Interviewer: Which surface does this minibinder cover on its target, an expansin-like EG45 domain-containing protein from leotiomyceta?
The target sequence: MRYLLTTLVVAALGTIATAASGKATFYGGNLSGGTCSFTGYSLPSGIYGTAFSGAQWNNAAQCGACVSVTGPNGRTIKAMVVDQCPECEAGHFDLFQDAFTQLADISMGIIDITWDWTPCGITSPLVLKNKEGTSRWWFSMQVMNANEPVSKLEVSTDGGGTWQGTTRQPYNFFEKSSGFGQDVVDVRVTGQSGRTLIVRNVGTSSGSRITASSNL
The starting binder: MSELEKLEEFIKEKVRQINIIAQLYENSGTEELKKRKDEREKQLLFLVKRYKEIDPDVKIKIKDGILSVKAKGLKVKVELDEENLESFEIEVF

The two are predicted to dock like this:
């Protein structure tokens, strides 16, 4: 049973090559108001924005993931998942308009693509964002600017001696409804590859942000 | 796949998307869903215009907010916003 779960994770990572087929459409884009809730985030240079298939949304699991997309003109772009396309089938990306125009004339409205997940190539630190309302009595935190999609977020109140889990929400925050009883905690971020980053002395105050010292 | 068959595939996909967004909008109507639906409708209508350029015998009918498109390999009906339908009628007819 555990081996089958490990195999599923490896299979998802094993699709990094540019072999998958799908479709792309476009829309006006929605970074701050998108389903990943990346409010106030700016896309890194060289990375476009996209919404991702509602059929594959999986509780925001791919928020912040980067994808390599090749269009019918043979050009390839890199985009980050920042929003959901609830009407999109598996393998469908609803690209921001400026991304789509790299691959095809916008009058087409829909094209065939090939695509694969790819590292974002981000060299700047990731950012932890407390949701509005976060306190010692209710915890909700998001990871922005991560070099890969985040699989879990854990909190320590004892200097890293033990780590408590959180629950991922479909709007891309990791929550603990009881809070952790502390104004300052340590946070361990785990990416889908299994890489981890510990950020120490993280405040749990409403709307605040903490820039890490590195990335995944 | 021929150009006409590709357009048929894309038109059917756009109709499917519009119907899903319409249902989502009915349940939790947001400005974002309304904008997404409007974008999809305009994209659909452009594809239908291109289809007609390739197959002039296609039957296009608009009645009571419903677009019907019929050809040998294509048979779809979809409810669209009246303003988008009106703009399309002026362009095509």
């Amino acid at each position: 049973m555990r081996y089958l779960l490990t195999t599923l994770v490896v299979a998802a990572l094993g699709t990094i090559a540019t072999a998958a087929s799908g479709k792309a459409t476009f829309y006006g884009g929605n970074l701050s108001g998108g389903t990943c809730s990346f409010t106030g985030y700016s896309l890194p240079s060289g990375i476009y924005g996209t919404a991702f298939s509602g059929a594959q949304w999986n509780n925001a699991a791919q928020c912040g993931a980067c994808v390599s997309v090749t269009g019918p003109n043979g050009r390839t772009i890199k985009a980050m998942v920042v929003d959901q396309c609830p009407e999109c089938e598996a393998g469908h990306f609803d690209l921001f308009q400026d991304a789509f125009t790299q691959l095809a004339d916008i009058s087409m409205g829909i094209i065939d693509i090939t695509w694969d997940w790819t590292p974002c190539g981000i060299t700047s630190p990731l950012v932890l964002k407390n949701k509005e309302g976060t306190s010692r009595w209710w915890f909700s935190m998001q990871v922005m600017n991560a070099n890969e999609p985040v699989s879990k977020l854990e909190v320590s109140t004892d200097g890293g001696g033990t780590w408590q889990g959180t629950t991922r929400q479909p709007y891309n925050f990791f929550e603990k409804s009881s809070g952790f009883g502390q104004d300052v905690v340590d946070v361990r971020v785990t990416g889908q590859s299994g890489r981890t980053l510990i950020v120490r002395n993280v405040g749990t105050s409403s709307g605040s942000r903490i820039t890490a010292s590195s990335n995944l | 796949m021929s150009e006409l068959e590709k357009l048929e595939e894309f038109i059917k996909e756009k109709v499917r998307q519009i119907n899903i967004i319409a249902q989502l909008y009915e349940n939790s109507g947001t400005e974002e869903l309304k904008k997404r639906k409007d974008e999809r409708e305009k994209q659909l209508l452009f594809l239908v215009k291109r289809y007609k350029e390739i197959d002039p015998d296609v039957k296009i009918k608009i009645k009571d907010g419903i677009l019907s498109v019929k050809a040998k390999g294509l048979k779809v009906k979809v409810e669209l916003d009246e303003e988008n339908l009106e703009s399309f009628e002026i362009e095509v007819f």

Designer: Its first two helices cover an acidic patch, including the target's E87, E89 and D94, and a more hydrophobic stretch around M108 and I110. All structures and binding outcomes here are computed from modelled interfaces, not measured.

Interviewer: Take the mutation R36W in binder helix 2. The arginine packs against target C85 and forms salt bridges with E87 and D94. Is the variant predicted to bind more strongly or more weakly?

Designer: Far more weakly, with no reliable pose. Tryptophan cannot pair with those carboxylates, and its bulk may also fit poorly.

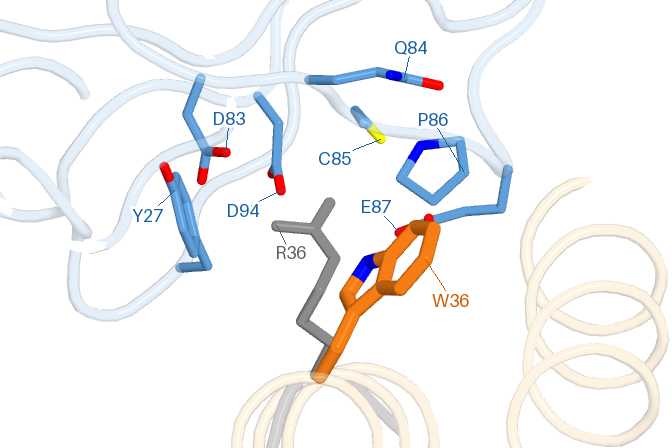
R36W laid onto the earlier pose near target C85, E87 and D94, with the old side chain gray, the new one orange and target residues blue. Dashes in these pictures mark polar contacts in a single prediction; the description keeps to bonds found in a majority of the models.

Interviewer: In I21A/Q43M, I21 starts against target E87, while Q43 hydrogen-bonds to the F26 backbone and touches G109. Does predicted affinity go up or down?

Designer: Sharply down, and the placement becomes uncertain. Alanine offers less packing and methionine lacks the amide, so either could be responsible.

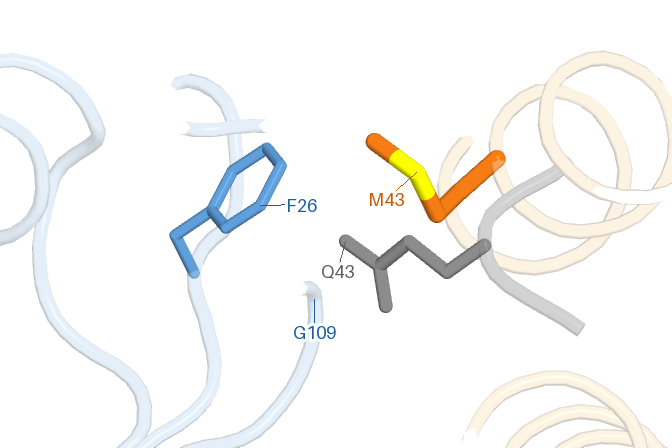
Q43M beside target F26 and G109.

Interviewer: Is R16K harmful or helpful? This helix 1 arginine packs and pairs with target E89 and hydrogen-bonds to the E87 backbone.

Designer: Harmful, in the prediction. Lysine keeps the salt bridge but loses the packing and backbone bond, suggesting that arginine's broad guanidinium supplies more than charge.

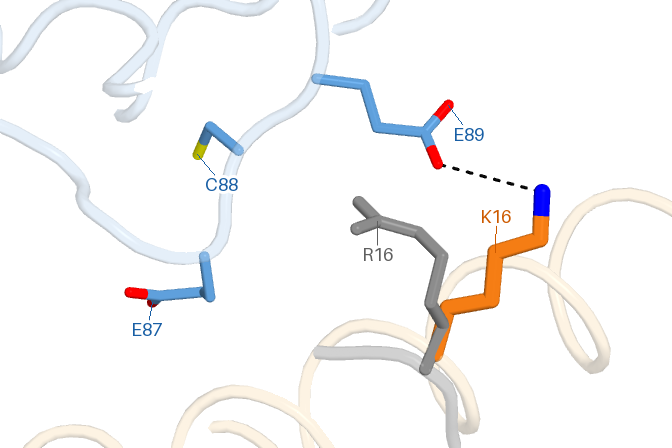
R16K beside target E87, C88 and E89.

Interviewer: E32 rests on target N30, near the like-charged D83. Does E32D make a stronger binder or a weaker one?

Designer: A weaker one, computationally. The shorter aspartate hardly reaches N30. That lost reach may outweigh the contacts that binder R36 gains with Y27 and D83.

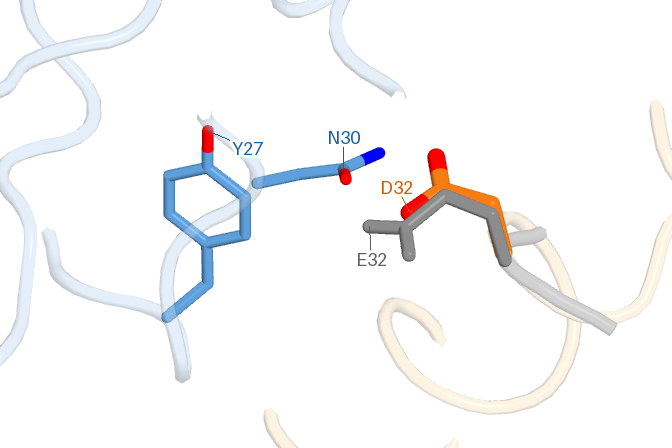
E32D near target Y27 and N30.

Interviewer: Q17 and I21, in helix 1, both lie against target E87. Which way does Q17M/I21V push affinity?

Designer: Up, by prediction, and this becomes the working design. V21 still meets E87, while M17 also reaches T25 and H92. Binder R16 loses its backbone bond and K14 its packing on I110. Methionine's flexible, nonpolar chain plausibly fills the space better, though the mutations aren't tested separately.

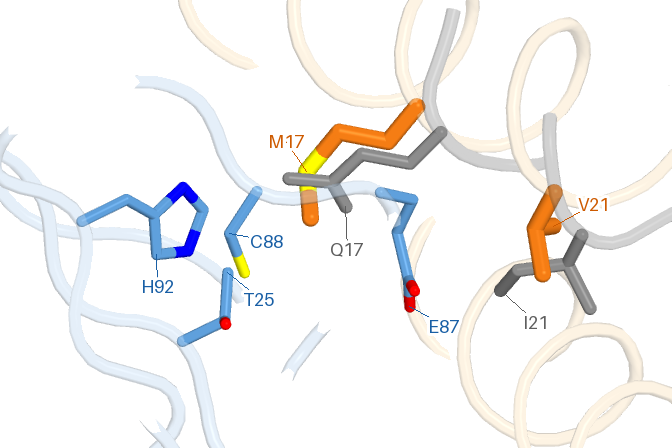
Q17M/I21V with target T25, E87, C88 and H92.

Interviewer: Does Q43E help or harm? The glutamine now packs against target F26 and bonds to its backbone.

Designer: It is predicted to harm. Those contacts disappear, and a negative charge sits near target D94. Glutamate cannot donate a hydrogen bond as the amide can, and repulsion probably adds to the cost.

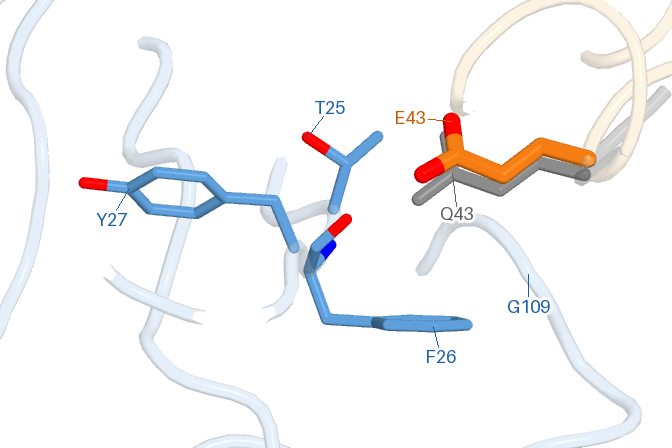
Q43E near target F26, Y27 and G109.

Interviewer: Consider L33N/R36F. L33 grazes target P86, and R36 packs against C85 and P86 while pairing with E87 and D94. Stronger or weaker?

Designer: Much weaker in the model, which finds no convincing arrangement. Losing the positive charge is a likely cause, but the polar replacement at 33 may contribute.

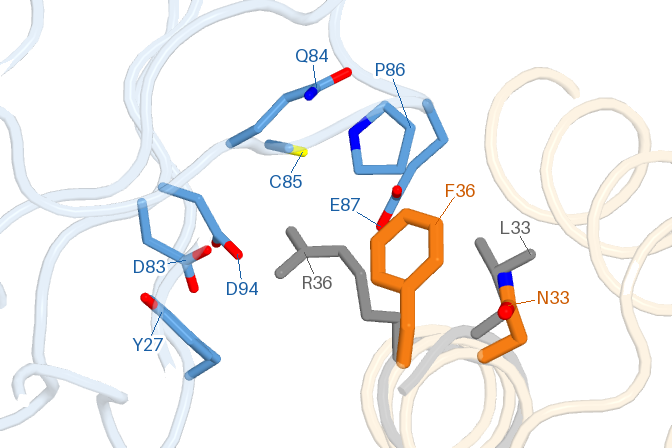
L33N/R36F laid onto the earlier pose near target P86, E87 and D94.

Interviewer: F10, in helix 1, leans on target I110. I'd welcome your opinion on whether F10Y raises or lowers affinity.

Designer: It raises predicted affinity and joins the working design. The ring keeps I110 and adds I111, while the tyrosine hydrogen-bonds to both the backbone and side chain of D112. The added hydroxyl seems to find polar partners without sacrificing aromatic packing.

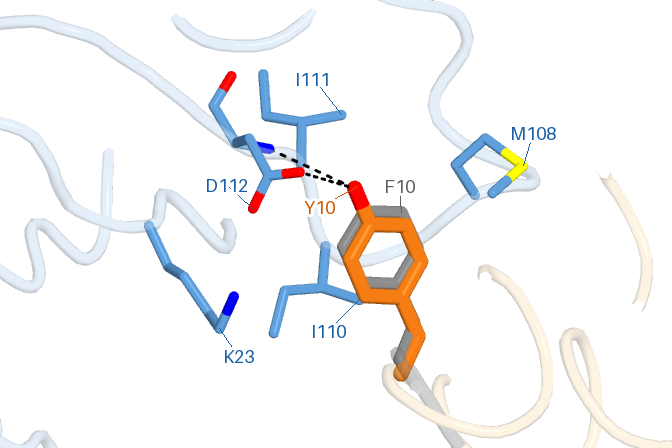
F10Y beside target I110, I111 and D112.

Interviewer: Is E13T/K14I helpful or harmful? E13 touches target I110 but lies near the acidic E89, and K14 bonds to the G109 backbone.

Designer: Helpful, the prediction says, so both are carried forward. T13 and I14 each pack against I110. Binder K6 regains a salt bridge with D112, Y10 reaches K23, and M17 trades T25 for C88. Relieved repulsion and better hydrophobic cover could each explain the gain.

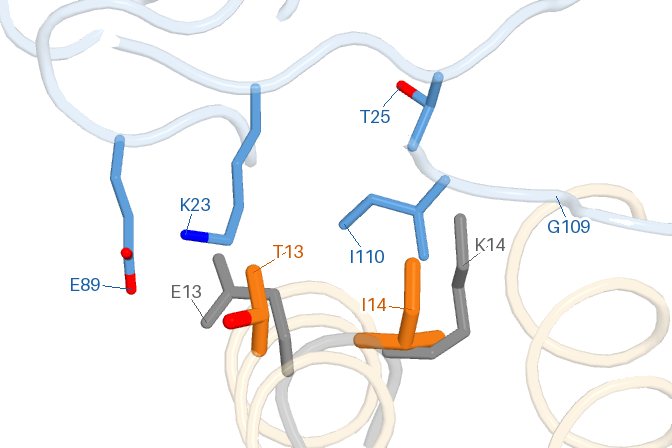
E13T/K14I around target E89, G109 and I110.

Interviewer: Now M17V/R36Y. M17 contacts target E87, C88 and H92. R36 packs against Y27 and C85 through E87, bonds to the Q84 backbone, and pairs with D83, E87 and D94. Stronger or weaker than the working design?

Designer: Predicted to be far weaker, without a dependable pose. Valine is shorter than methionine and tyrosine lacks arginine's charge, so both sites may suffer.

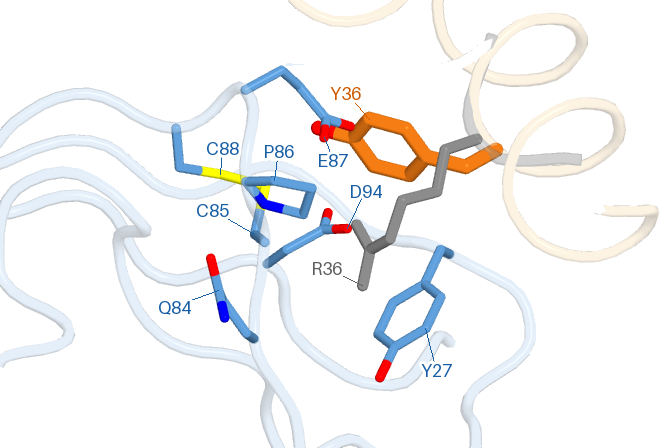
R36Y laid onto the earlier pose near target Y27, E87 and D94.

Interviewer: And R36F alone, replacing that same well-connected arginine: up or down?

Designer: Down, as modelled. Phenylalanine keeps the packing, and binder R40 adds some against E87, but the salt bridges and backbone bond at 36 vanish. A ring can evidently fit, so the missing polar interactions are the likely cost.

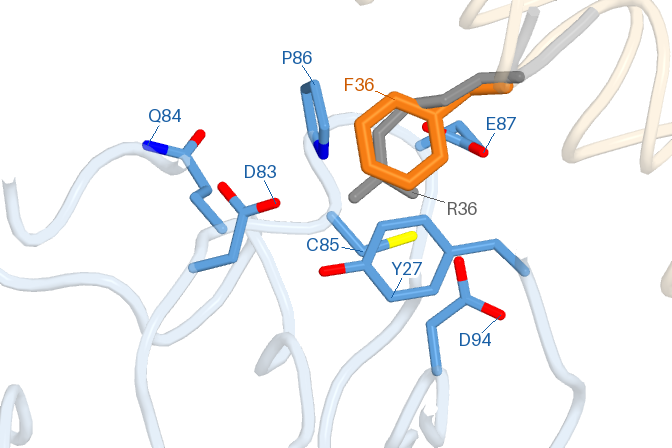
R36F among target Y27, D83, E87 and D94.

Interviewer: F46, further along helix 2, only brushes target S107. Does F46I harm or help?

Designer: Neither, apparently: predicted binding is about the same, and F46 stays. Isoleucine packs against S107 and binder R50 bonds to the M108 backbone, but M17 loses C88 and Q43 loses G109. These changes may cancel.

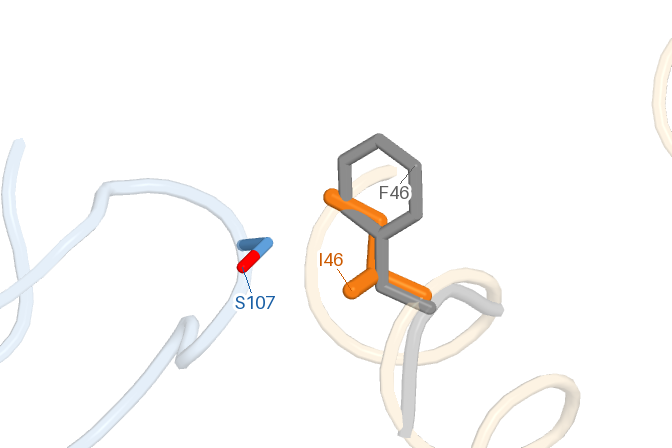
F46I beside target S107.

Interviewer: In T13F/R50F, the threonine starts against target I110 and the arginine scarcely meets S107. A stronger binder or a weaker one?

Designer: Weaker, by prediction. F13 touches K23, H92 and I110, and F50 meets M108, as do binder Y10 and L47. However, Y10 loses its packing and side-chain bond with D112, and M17 loses C88. The added packing may disturb more valuable interactions, though neither ring can be singled out.

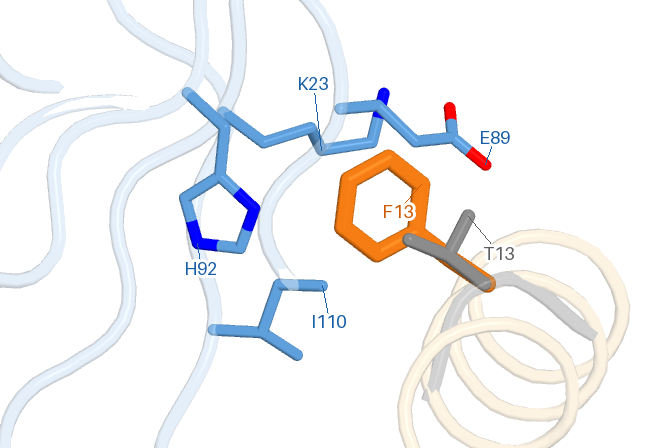
T13F near target K23, E89, H92 and I110.

Interviewer: L47, in helix 2, packs against target I110. Does L47R move affinity up or down?

Designer: Far down, in the calculation. Arginine leaves I110 and bonds to the I106 backbone. Binder Y10 gains G109 but loses K23 and I111, and the K6 salt bridge breaks. A long, charged chain seems to unsettle this hydrophobic contact and its neighbours.

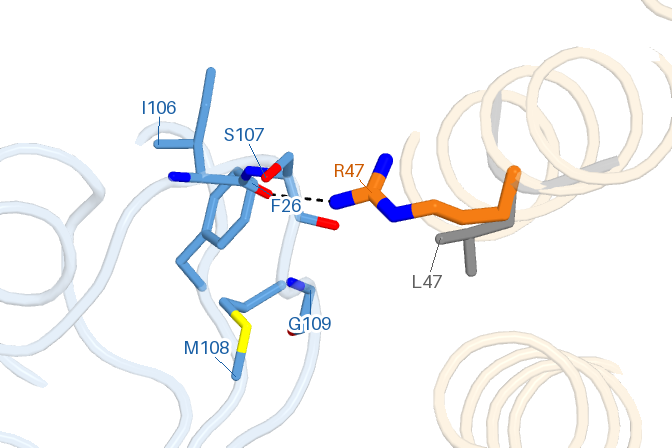
L47R near target I106, S107 and M108, with the old binder laid onto the new pose.

Interviewer: Is T13R/E39V harmful or helpful? T13 rests on target I110, and E39 on F26 and Y27.

Designer: Neither, as far as the prediction goes, so the working design stands. R13 keeps I110, pairs with E89 and bonds to H92, but presses against the positive K23. V39 hardly reaches the aromatic rings, binder F46 gains S107, and M17 loses C88. Gains and losses plausibly balance.

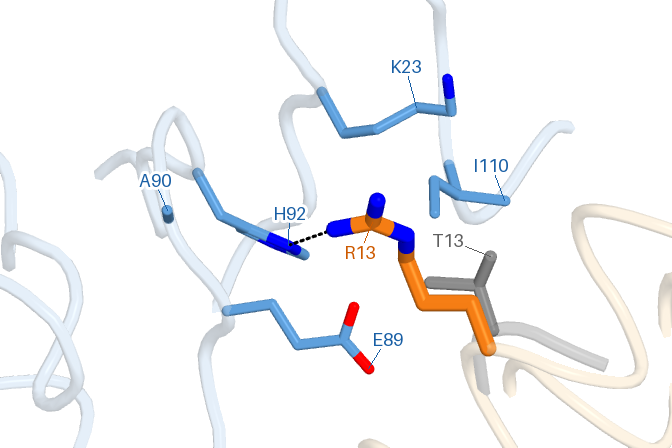
T13R among target K23, E89, H92 and I110.

Interviewer: Which design comes out best overall?

Designer: The one carrying F10Y/E13T/K14I/Q17M/I21V. It has a confidently modelled interface and is predicted to bind far better than the start.
Its sequence: MSELEKLEEYIKTIVRMINIVAQLYENSGTEELKKRKDEREKQLLFLVKRYKEIDPDVKIKIKDGILSVKAKGLKVKVELDEENLESFEIEVF

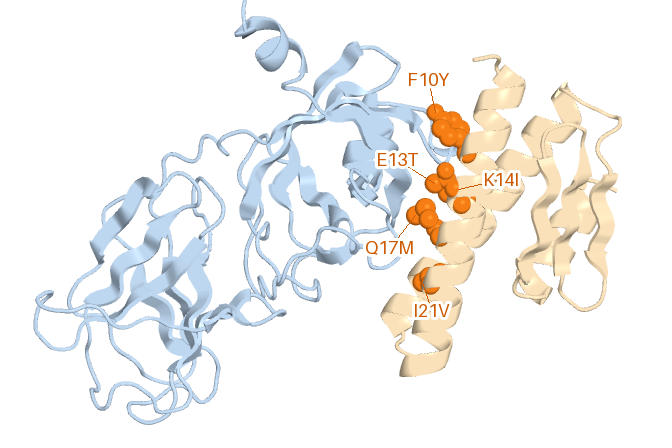
The final complex, with the target pale blue, the binder pale orange and the side chains that differ from the start as orange spheres.

Interviewer: What does this target want from a binder?

Designer: At the acidic patch, the predictions favor arginine at binder positions 36 and 16. R40, never varied, also pairs with target E87 and D94. They favor an amide at 43 for the F26 backbone, and glutamate's reach at 32 for N30.

Around target I110, they favor leucine at 47 and tyrosine at 10, which also bonds to D112. Threonine at 13 with isoleucine at 14, and methionine at 17 with valine at 21, are supported as pairs. Position 46 tolerates either hydrophobic residue tried.

They argue against aromatics at 36, negative charge at 43, arginine at 47, and extra packing that comes at the expense of established hydrogen bonds.